A binder for this DUF5615 domain-containing protein faces a problem of mixed chemistry. The site sets oily leucine, valine and methionine side chains beside acids and amides, and covering such a surface strips water from both kinds of group.

The target sequence is: MVRLYADEQFPRQVVELLRSLEHDVLTVQEAGNQGLSDEAVLAFAVNQNRAVLTLNRRDFFRLHRLNQEHCGIIACVDDGERQRMVMNIDQAINGLETLAGKLIRVYRVQPPNLSQ

The starting design, a helical minibinder of 88 residues, is: DIKLELLIMRFFNQARSIRNFVKNTPAKDFSKERFKRKFKKLLRTIELVKEEFKEKNLDKKEEKKVMKKFLKLEIELLKLFIKKVKAQ

Folding the sequences together gives this model.
Amino acid sequence: MVRLYADEQFPRQVVELLRSLEHDVLTVQEAGNQGLSDEAVLAFAVNQNRAVLTLNRRDFFRLHRLNQEHCGIIACVDDGERQRMVMNIDQAINGLETLAGKLIRVYRVQPPNLSQ
Amino acid sequence: DIKLELLIMRFFNQARSIRNFVKNTPAKDFSKERFKRKFKKLLRTIELVKEEFKEKNLDKKEEKKVMKKFLKLEIELLKLFIKKVKAQ
């Protein structure tokens, strides 16, 4: 379980699935922070002790290079297969003791078949 | 049930991560505390899988198959842990 802050463009189905896996996800929309700059999104996440969850990889790569004093940045490649996206995020989270100060890149990796 | 599938996948990913941690960490660097934290997360995932089978009234024959696979891996991981600790 980790505390996440999903930026405005992050898919709602992915947010809901991450919550079902017991991750504590707050969205920019739920916080009333729509339209704020990426700097403001990151600052709010830090204030709330949350890692940023974003599709806006380039801007958050830049912010990470400028200042690593944050609670984590999870920069995802968008993936139409929402279950795959969720599992890749979940696996990246579970592989780490802490997200603090880290830029974590999540790609489209085909998960193993679990139905067998 | 999508949630069940994701939880089962989480279990296998966690088990693989623990196996790799035990096998790839030299005995002198191996932390029992790190293993215990990882193993507690694995056990929590087992609880969530059990809860999902119960909450959704899912097939008990299928639940037995899944729990047998989980138990086999749990035993493997504990055997690897004991071997590593003895090598310290």
């Amino acid at each position: 379980m980790v505390r996440l802050y999903a930026d405005e463009q992050f898919p709602r189905q992915v947010v809901e699935l991450l919550r079902s896996l017991e991750h504590d996800v707050l969205t920019v929309q739920e916080a009333g922070n729509q339209g704020l700059s990426d700097e403001a999104v990151l600052a709010f996440a830090v204030n709330q002790n949350r890692a940023v969850l974003t599709l806006n990889r380039r801007d958050f790569f830049r912010l990470h290079r400028l200042n690593q004093e944050h609670c984590g940045i999870i920069a995802c490649v968008d993936d139409g297969e929402r279950q795959r996206m969720v599992m890749n995020i979940d696996q990246a989270i579970n592989g780490l003791e802490t997200l603090a100060g880290k830029l974590i890149r999540v790609y489209r990796v085909q998960p193993p078949n679990l139905s067998q | 049930d999508i949630k069940l599938e994701l939880l089962i996948m989480r279990f296998f990913n966690q088990a693989r991560s623990i196996r790799n941690f035990v096998k790839n960490t030299p005995a002198k660097d191996f932390s029992k505390e790190r293993f215990k934290r990882k193993f507690k997360k694995l056990l929590r995932t087992i609880e969530l899988v059990k809860e999902e089978f119960k909450e959704k009234n899912l097939d008990k024959k299928e639940e037995k198959k899944v729990m047998k696979k989980f138990l086999k891996l749990e035993i493997e991981l504990l055997k690897l842990f004991i071997k590593k600790v003895k090598a310290q």

Every structure here is computed, and every change in binding reflects a model's assessment of the interface, not a measurement. Each trial makes its swaps on the template, the best design so far.

## Trial 1

Would S17Q/E52R help or hurt the predicted interaction with the target?

Result: Help. On binder helix 1, S17 has no lasting partner, whereas the longer Q17 hydrogen-bonds to the backbone of the target's Q91. Position 52, on helix 2, stays out of contact either way. Glutamine's reach is the likelier explanation, though the swaps are not tested separately. Both enter the template.

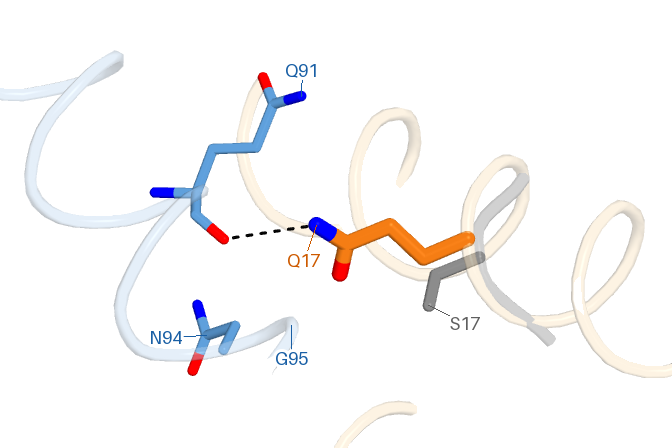
S17Q is shown near target Q91, N94 and G95, with the old side chain gray, the new one orange and the target's residues blue. Dashes in these pictures mark polar contacts in a single prediction; the text counts only contacts that most of the models share.

## Trial 2

Does R10Q/Q14T/R44H make a better or a worse binder?

Result: A far worse one, by prediction. Q10 hydrogen-bonds to the target's D90 but lacks arginine's salt bridge there and its contacts with target L21. T14 only grazes target N94, where Q14 rested, and H44 trades a salt bridge to target E22 for a hydrogen bond and packing. With several polar contacts changing together, no single loss can be blamed.

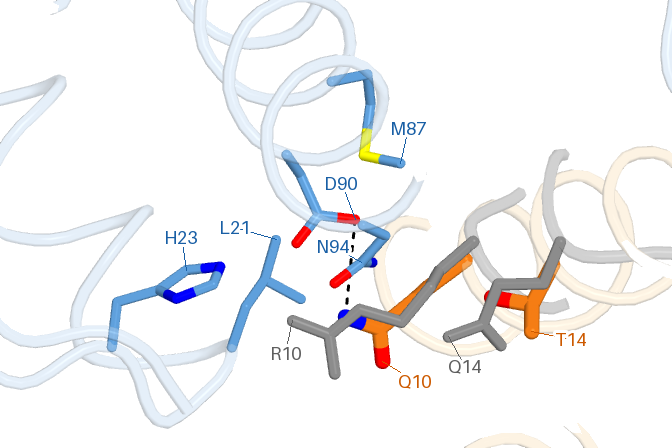
R10Q/Q14T is shown with target L21, H23, M87, D90 and N94.

## Trial 3

Might L48M/K69N make this a weaker binder of the target?

Result: Not weaker, just about equivalent in the model. M48, on helix 2, lies against the target's E22 as leucine does, consistent with one nonpolar chain replacing another. Position 69, on helix 3, still only brushes target Q116. Neither swap is kept.

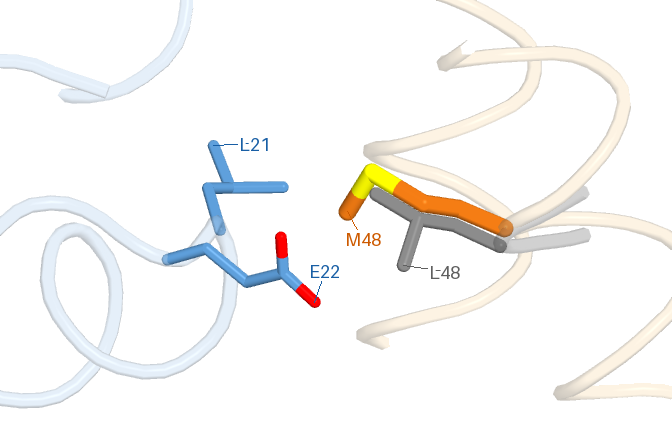
L48M is shown beside target L21 and E22.

## Trial 4

Would L6E/K69D help or hurt the modelled interaction?

Result: Hurt, badly. In the template, L6 sits among the target's L17, L21, Q83 and M87, while K69 is peripheral. The variant cannot be placed reliably, so its contacts are unknown. A plausible cause is the cost of pulling a charged glutamate out of water into a largely oily patch.

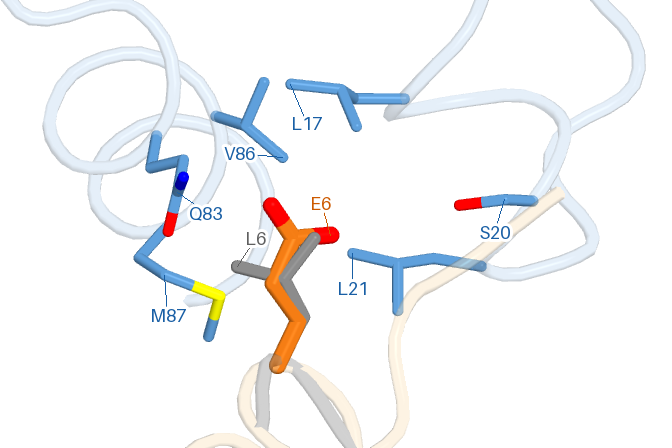
L6E is laid onto the template's pose, among target L17, S20, L21, Q83, V86 and M87.

## Trial 5

Does M9F/N13W turn this into a better or a worse binder?

Result: A worse binder, as modelled. F9 keeps methionine's contacts with the target's M87 and L114 and adds P111. W13 spreads from target Q91 onto N94 and G95, but the binder's Q17 loses its hydrogen bond to the Q91 backbone. The larger rings touch more surface, yet may disturb their neighbours' fit.

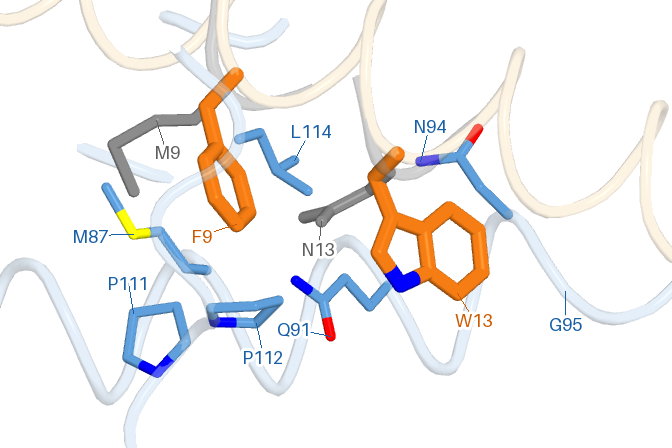
M9F/N13W is shown with target M87, Q91, N94, G95, P111, P112 and L114.

## Trial 6

Would you expect I2V/R34S/K38R/R44K to weaken binding?

Result: No, predicted binding is comparable. V2 still rests on the target's Q83, and R38 preserves a salt bridge to target E97. S34 reduces its own E97 bridge to a hydrogen bond, and K44 scarcely reaches target E22, suggesting that not every charge pair is needed. The template stands.

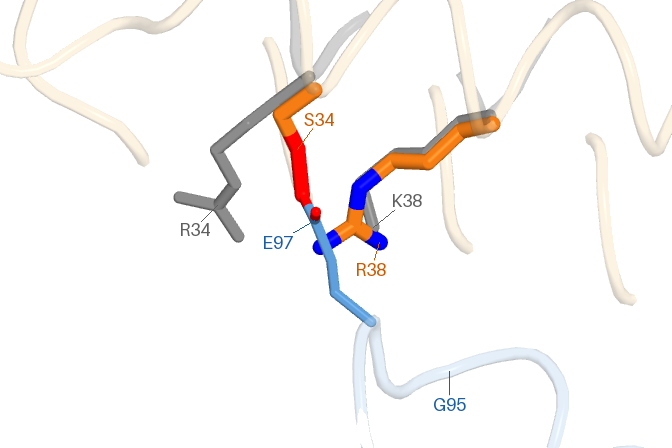
K38R/R34S is shown near target G95 and E97.

## Trial 7

Would L7I/R16Y/K41L help or hurt the interaction?

Result: Hurt, according to the prediction. I7 sits more loosely on the target's L21 than leucine does. Y16 gives up arginine's packing on target P112, and L41 loses lysine's faint contact with target N94 and L96. Any of these retreats could contribute.

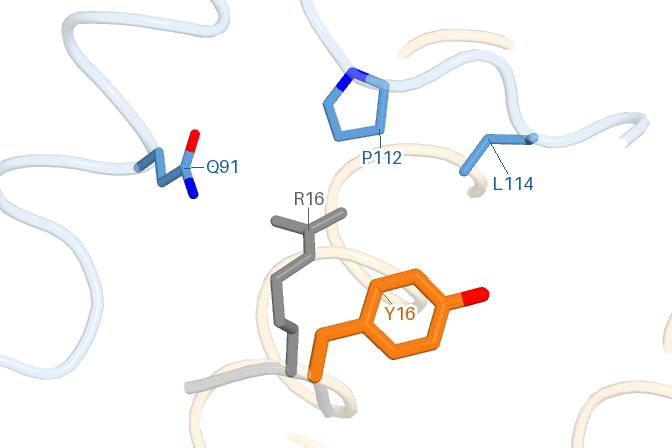
R16Y is shown with target Q91, P112 and L114.

## Trial 8

Is the binder better or worse with I2S/M9F/R34H/K69D?

Result: Worse, in the model. The small S2 nearly loses the target's Q83, H34 replaces a salt bridge to target E97 with a hydrogen bond and packing, and D69 has no partner. F9 again adds target P111. Phenylalanine here has now accompanied two setbacks, though never alone.

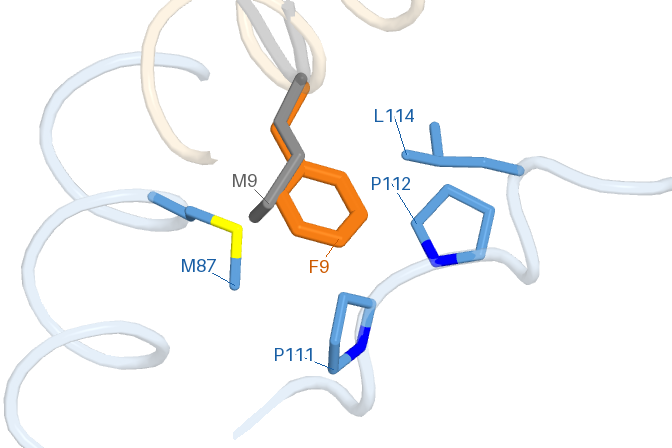
M9F is shown against target M87, P111, P112 and L114.

## Trial 9

Does L6M/Q14N make this a weaker binder?

Result: Not weaker, just similar by prediction. M6 retains leucine's contacts with the target's L17, L21 and M87, though not Q83, while the shorter N14 only skims target N94. A flexible, nonpolar chain appears to be an adequate substitute at position 6. The swaps are not carried forward.

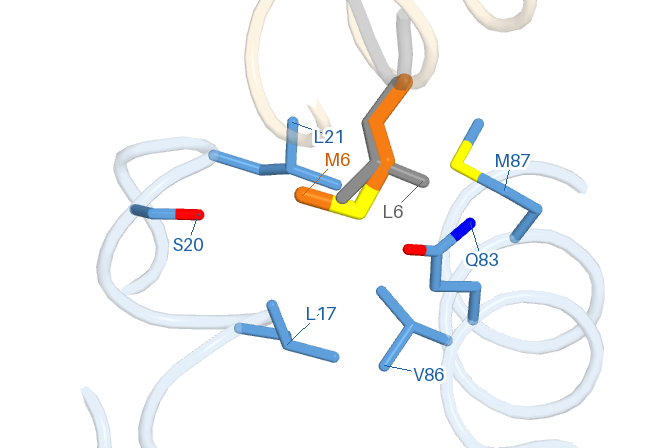
L6M is shown among target L17, S20, L21, Q83, V86 and M87.

## Trial 10

Would I2P/E5P/R44M/K69R help or hurt the computed interaction?

Result: Neither, really. P2 loses packing on the target's Q83, P5 and R69 make no lasting contact, and the binder's M9 and F12 leave target L114. M44 cannot form a salt bridge to target E22, but the binder's K3 gains one, perhaps compensating. Proline usually disrupts helices and may be tolerated because these positions lie near the start of one. The template is unchanged.

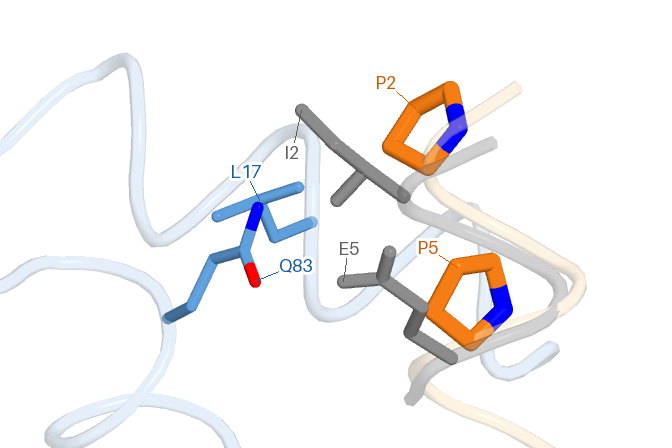
I2P/E5P is shown near target L17 and Q83.

## Trial 11

Does E5R/L6E/R16N give a better or a worse binder?

Result: A much worse one is predicted, with no dependable bound arrangement. In the template, E5 merely brushes the target's Q83 and R16 rests on target P112. The swap shared with trial 4 is L6E, which again points to charge in the oily patch.

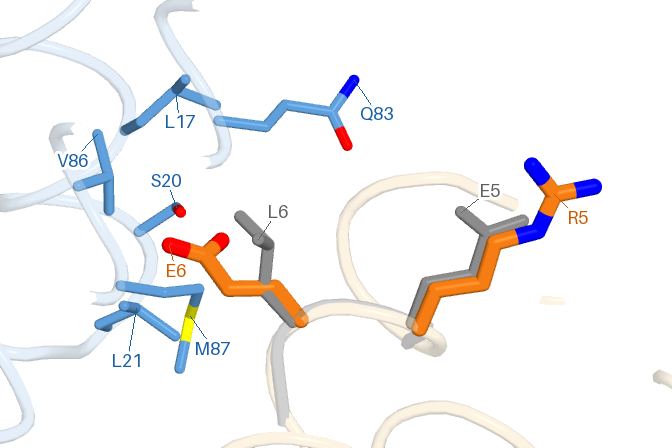
L6E/E5R is laid onto the template's pose, with target L17, S20, L21, Q83, V86 and M87.

## Trial 12

Might R10Y/R34Q/K41H/L48S leave the binder weaker?

Result: Yes, far weaker by prediction. The swaps remove the arginines that pair with the target's D90 and E97, a lysine near target N94 and the leucine against target E22. A rigid ring may also fit poorly at position 10, but the model settles on no trustworthy complex, so the cause stays open.

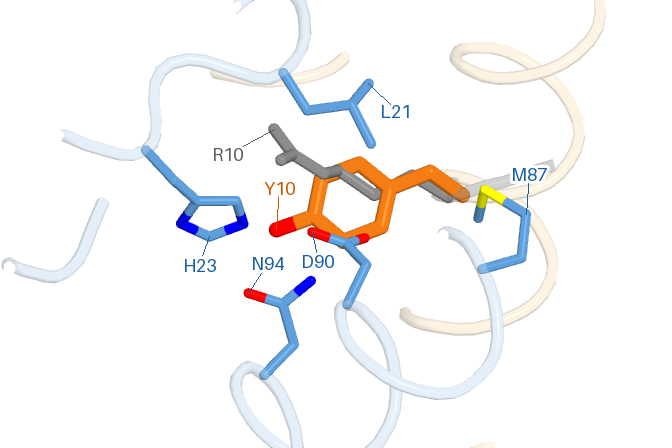
R10Y is laid onto the template's pose, with target L21, H23, M87, D90 and N94.

## Trial 13

Would L7Y/K41T/K69H help or hurt predicted binding?

Result: Hurt. Y7 stays on the target's L21 and adds a hydrogen bond to the backbone of target S20, while H69 grazes target L114. However, T41 loses lysine's light contacts and the binder's L48 comes off target E22. The new hydrogen bond may not repay those losses.

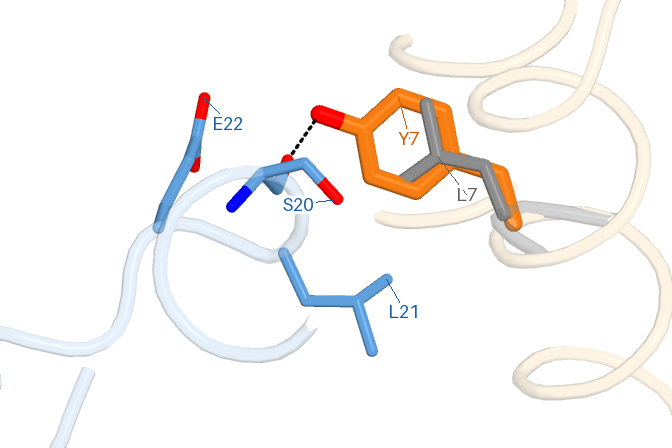
L7Y is shown beside target S20, L21 and E22.

## Trial 14

Does L6A/F12I/N13R/L48Y make the binder better or worse?

Result: Far worse, as computed, and its placement becomes uncertain. The template's F12, N13 and L48 rest on target L114, Q91 and E22 respectively, so much of the interface changes at once. Alanine is probably too small to cover the patch under L6, although the other swaps may share the blame.

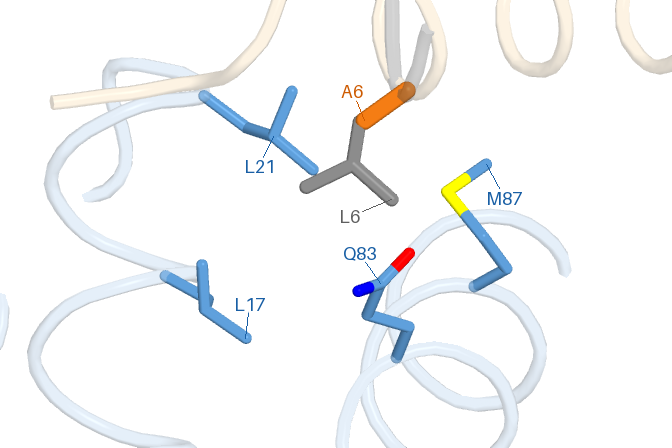
L6A is laid onto the template's pose, among target L17, L21, Q83 and M87.

## Trial 15

Would you expect a weaker binder from E5W/L7K/R16Q?

Result: Not weaker, just comparable in the model. W5 lies across the target's Q83 and M87, where glutamate hardly made contact. K7 exchanges packing on target L21 for a hydrogen bond to the backbone of target S20, and Q16 loses target P112. Gains and losses may cancel, and the template stays.

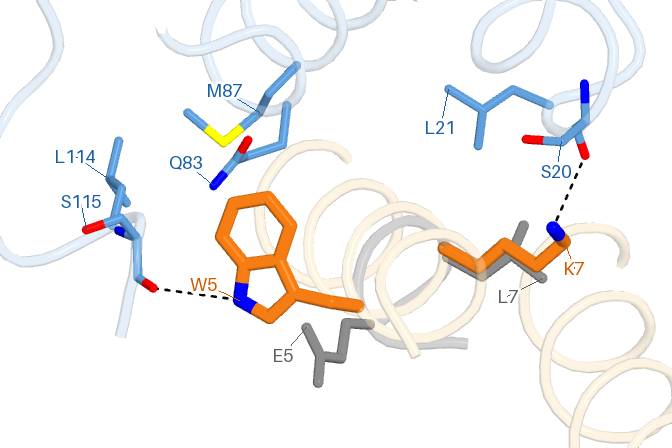
E5W/L7K is shown with target S20, L21, Q83, M87, L114 and S115.

## Trial 16

Would I2V/L7M/K38R/K41R help or hurt the modelled interaction?

Result: Help. V2 keeps the target's Q83, R38 keeps the salt bridge to target E97, M7 lies only lightly on target S20 and L21, and R41 remains a glancing contact. These changes explain little. Elsewhere, the binder's R10 gains packing on target D90 and its Q14 hydrogen-bonds to target N94, so the benefit may be indirect. All four swaps join the template.

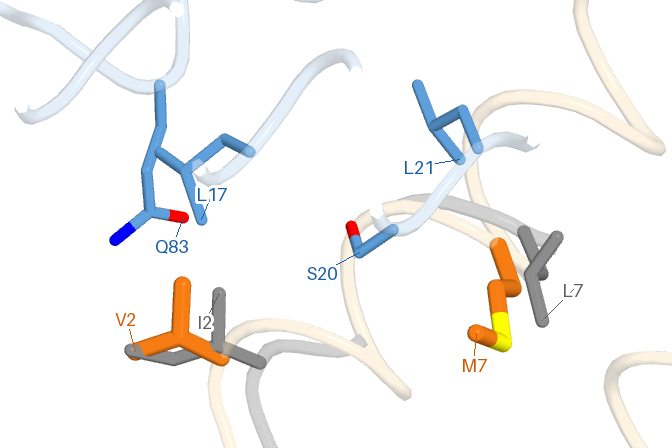
I2V/L7M is shown with target L17, S20, L21 and Q83.

## Trial 17

Is the binder better or worse after Q14Y/R19Y/R34K?

Result: Neither; the prediction stays comparable. Y14 moves its hydrogen bond from the target's N94 to D90, while the binder's Q17 and R41 take up bonds to N94. Y19 loses a faint contact with target Q116, and K34 rests on target E97 as arginine does. The polar partners seem to reshuffle without net gain, and nothing is kept.

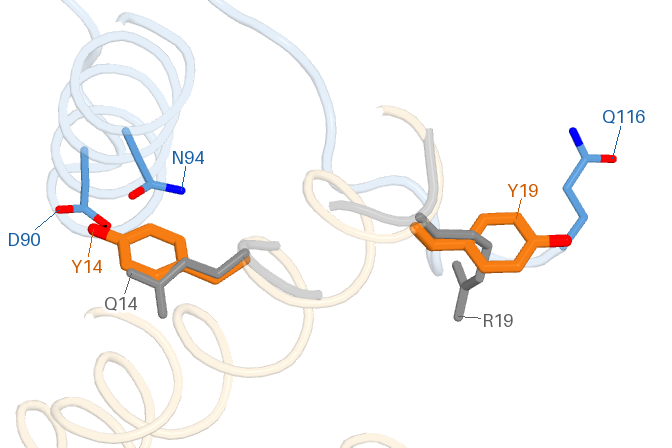
Q14Y/R19Y is shown with target D90, N94 and Q116.

## Trial 18

Does E5D/L6I/M7I/L48F weaken the binder?

Result: Yes, predicted binding is much weaker. The template's L6 touches target L17, Q83, V86 and M87, whereas I6 touches L21 and M87. D5 and I7 offer little contact, F48 adds target L21, and the binder's Q14 stops packing against target N94. Isoleucine is as oily as leucine but branches nearer the backbone, so shape may matter here, though no swap is isolated.

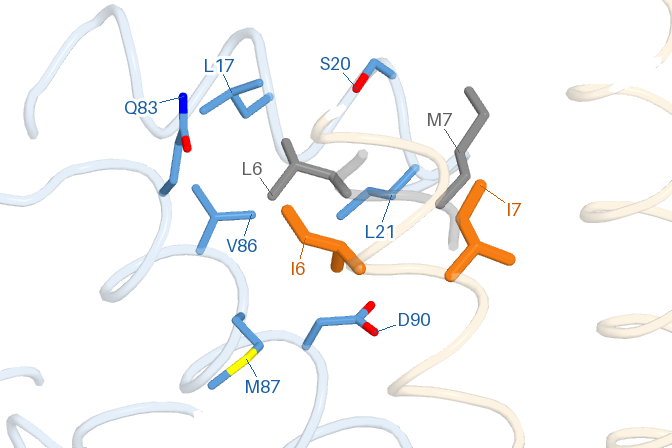
L6I/M7I is shown among target L17, S20, L21, Q83, V86, M87 and D90.

## Trial 19

Would R10S/F12Y/S31D help or hurt the predicted interaction?

Result: Help. S10 gives up arginine's salt bridge to the target's D90 and its contacts with target L21, making a hydrogen bond to D90 instead. The binder's M7 and L48 now settle onto L21, perhaps using room that arginine vacates, although its Q14 loses a hydrogen bond to target N94. Y12 keeps the ring contact with target L114, and D31, in a loop, has no steady partner. The three swaps share the credit and are kept.

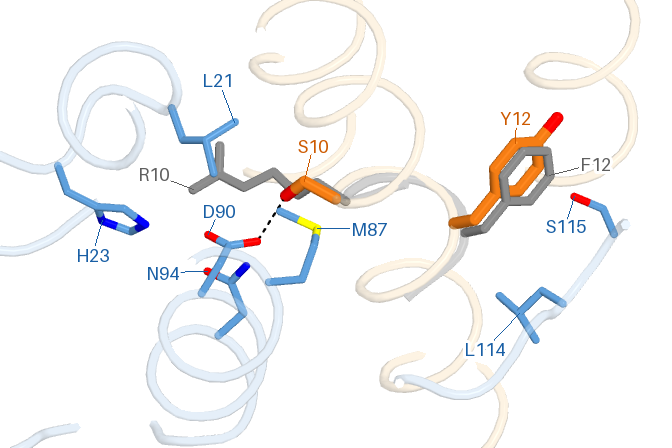
R10S/F12Y is shown with target L21, H23, M87, D90, N94, L114 and S115.

## The final design

The best design comes from trial 19 and is predicted to bind far better than the start, with a confidently modelled interface. It carries I2V/L7M/R10S/F12Y/S17Q/S31D/K38R/K41R/E52R.

Its sequence is: DVKLELMIMSFYNQARQIRNFVKNTPAKDFDKERFKRRFKRLLRTIELVKERFKEKNLDKKEEKKVMKKFLKLEIELLKLFIKKVKAQ

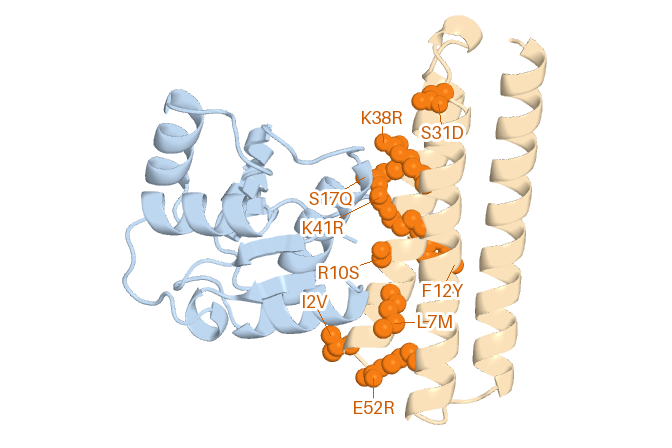
The final complex is shown with the target pale blue, the binder pale orange and side chains that differ from the start as orange spheres.

## What this target wants

The predictions favor a nonpolar centre on binder helix 1. Position 6 suits leucine, or methionine, against the patch around the target's L17, V86 and M87. Beside it, M7 covers target S20 and L21, M9 meets target M87, and an aromatic ring at 12 rests on target L114. From helix 2, L48 adds packing on target L21 and E22.

Around that centre, they favor polar groups with suitable reach: serine at binder position 10 for the target's D90, where a salt bridge is not required, and glutamine at 17 for the backbone of target Q91. The binder's R16 meets target Q91 and P112. On helix 2, arginines at 34, 37 and 38 pair with target E97, R41 reaches the backbone of target N94, and R44 pairs with target E22, although positions 34 and 44 tolerate substitutes.

The predictions argue most strongly against glutamate, alanine or isoleucine at binder position 6. They also disfavor designs with isoleucine or tyrosine at 7, phenylalanine at 9, glutamine or tyrosine at 10, or a bulky residue at 13. Each of these swaps comes with others, so the warnings are inferences, but together they suggest that a side chain's fit with its neighbours counts for more than how much of the target it touches.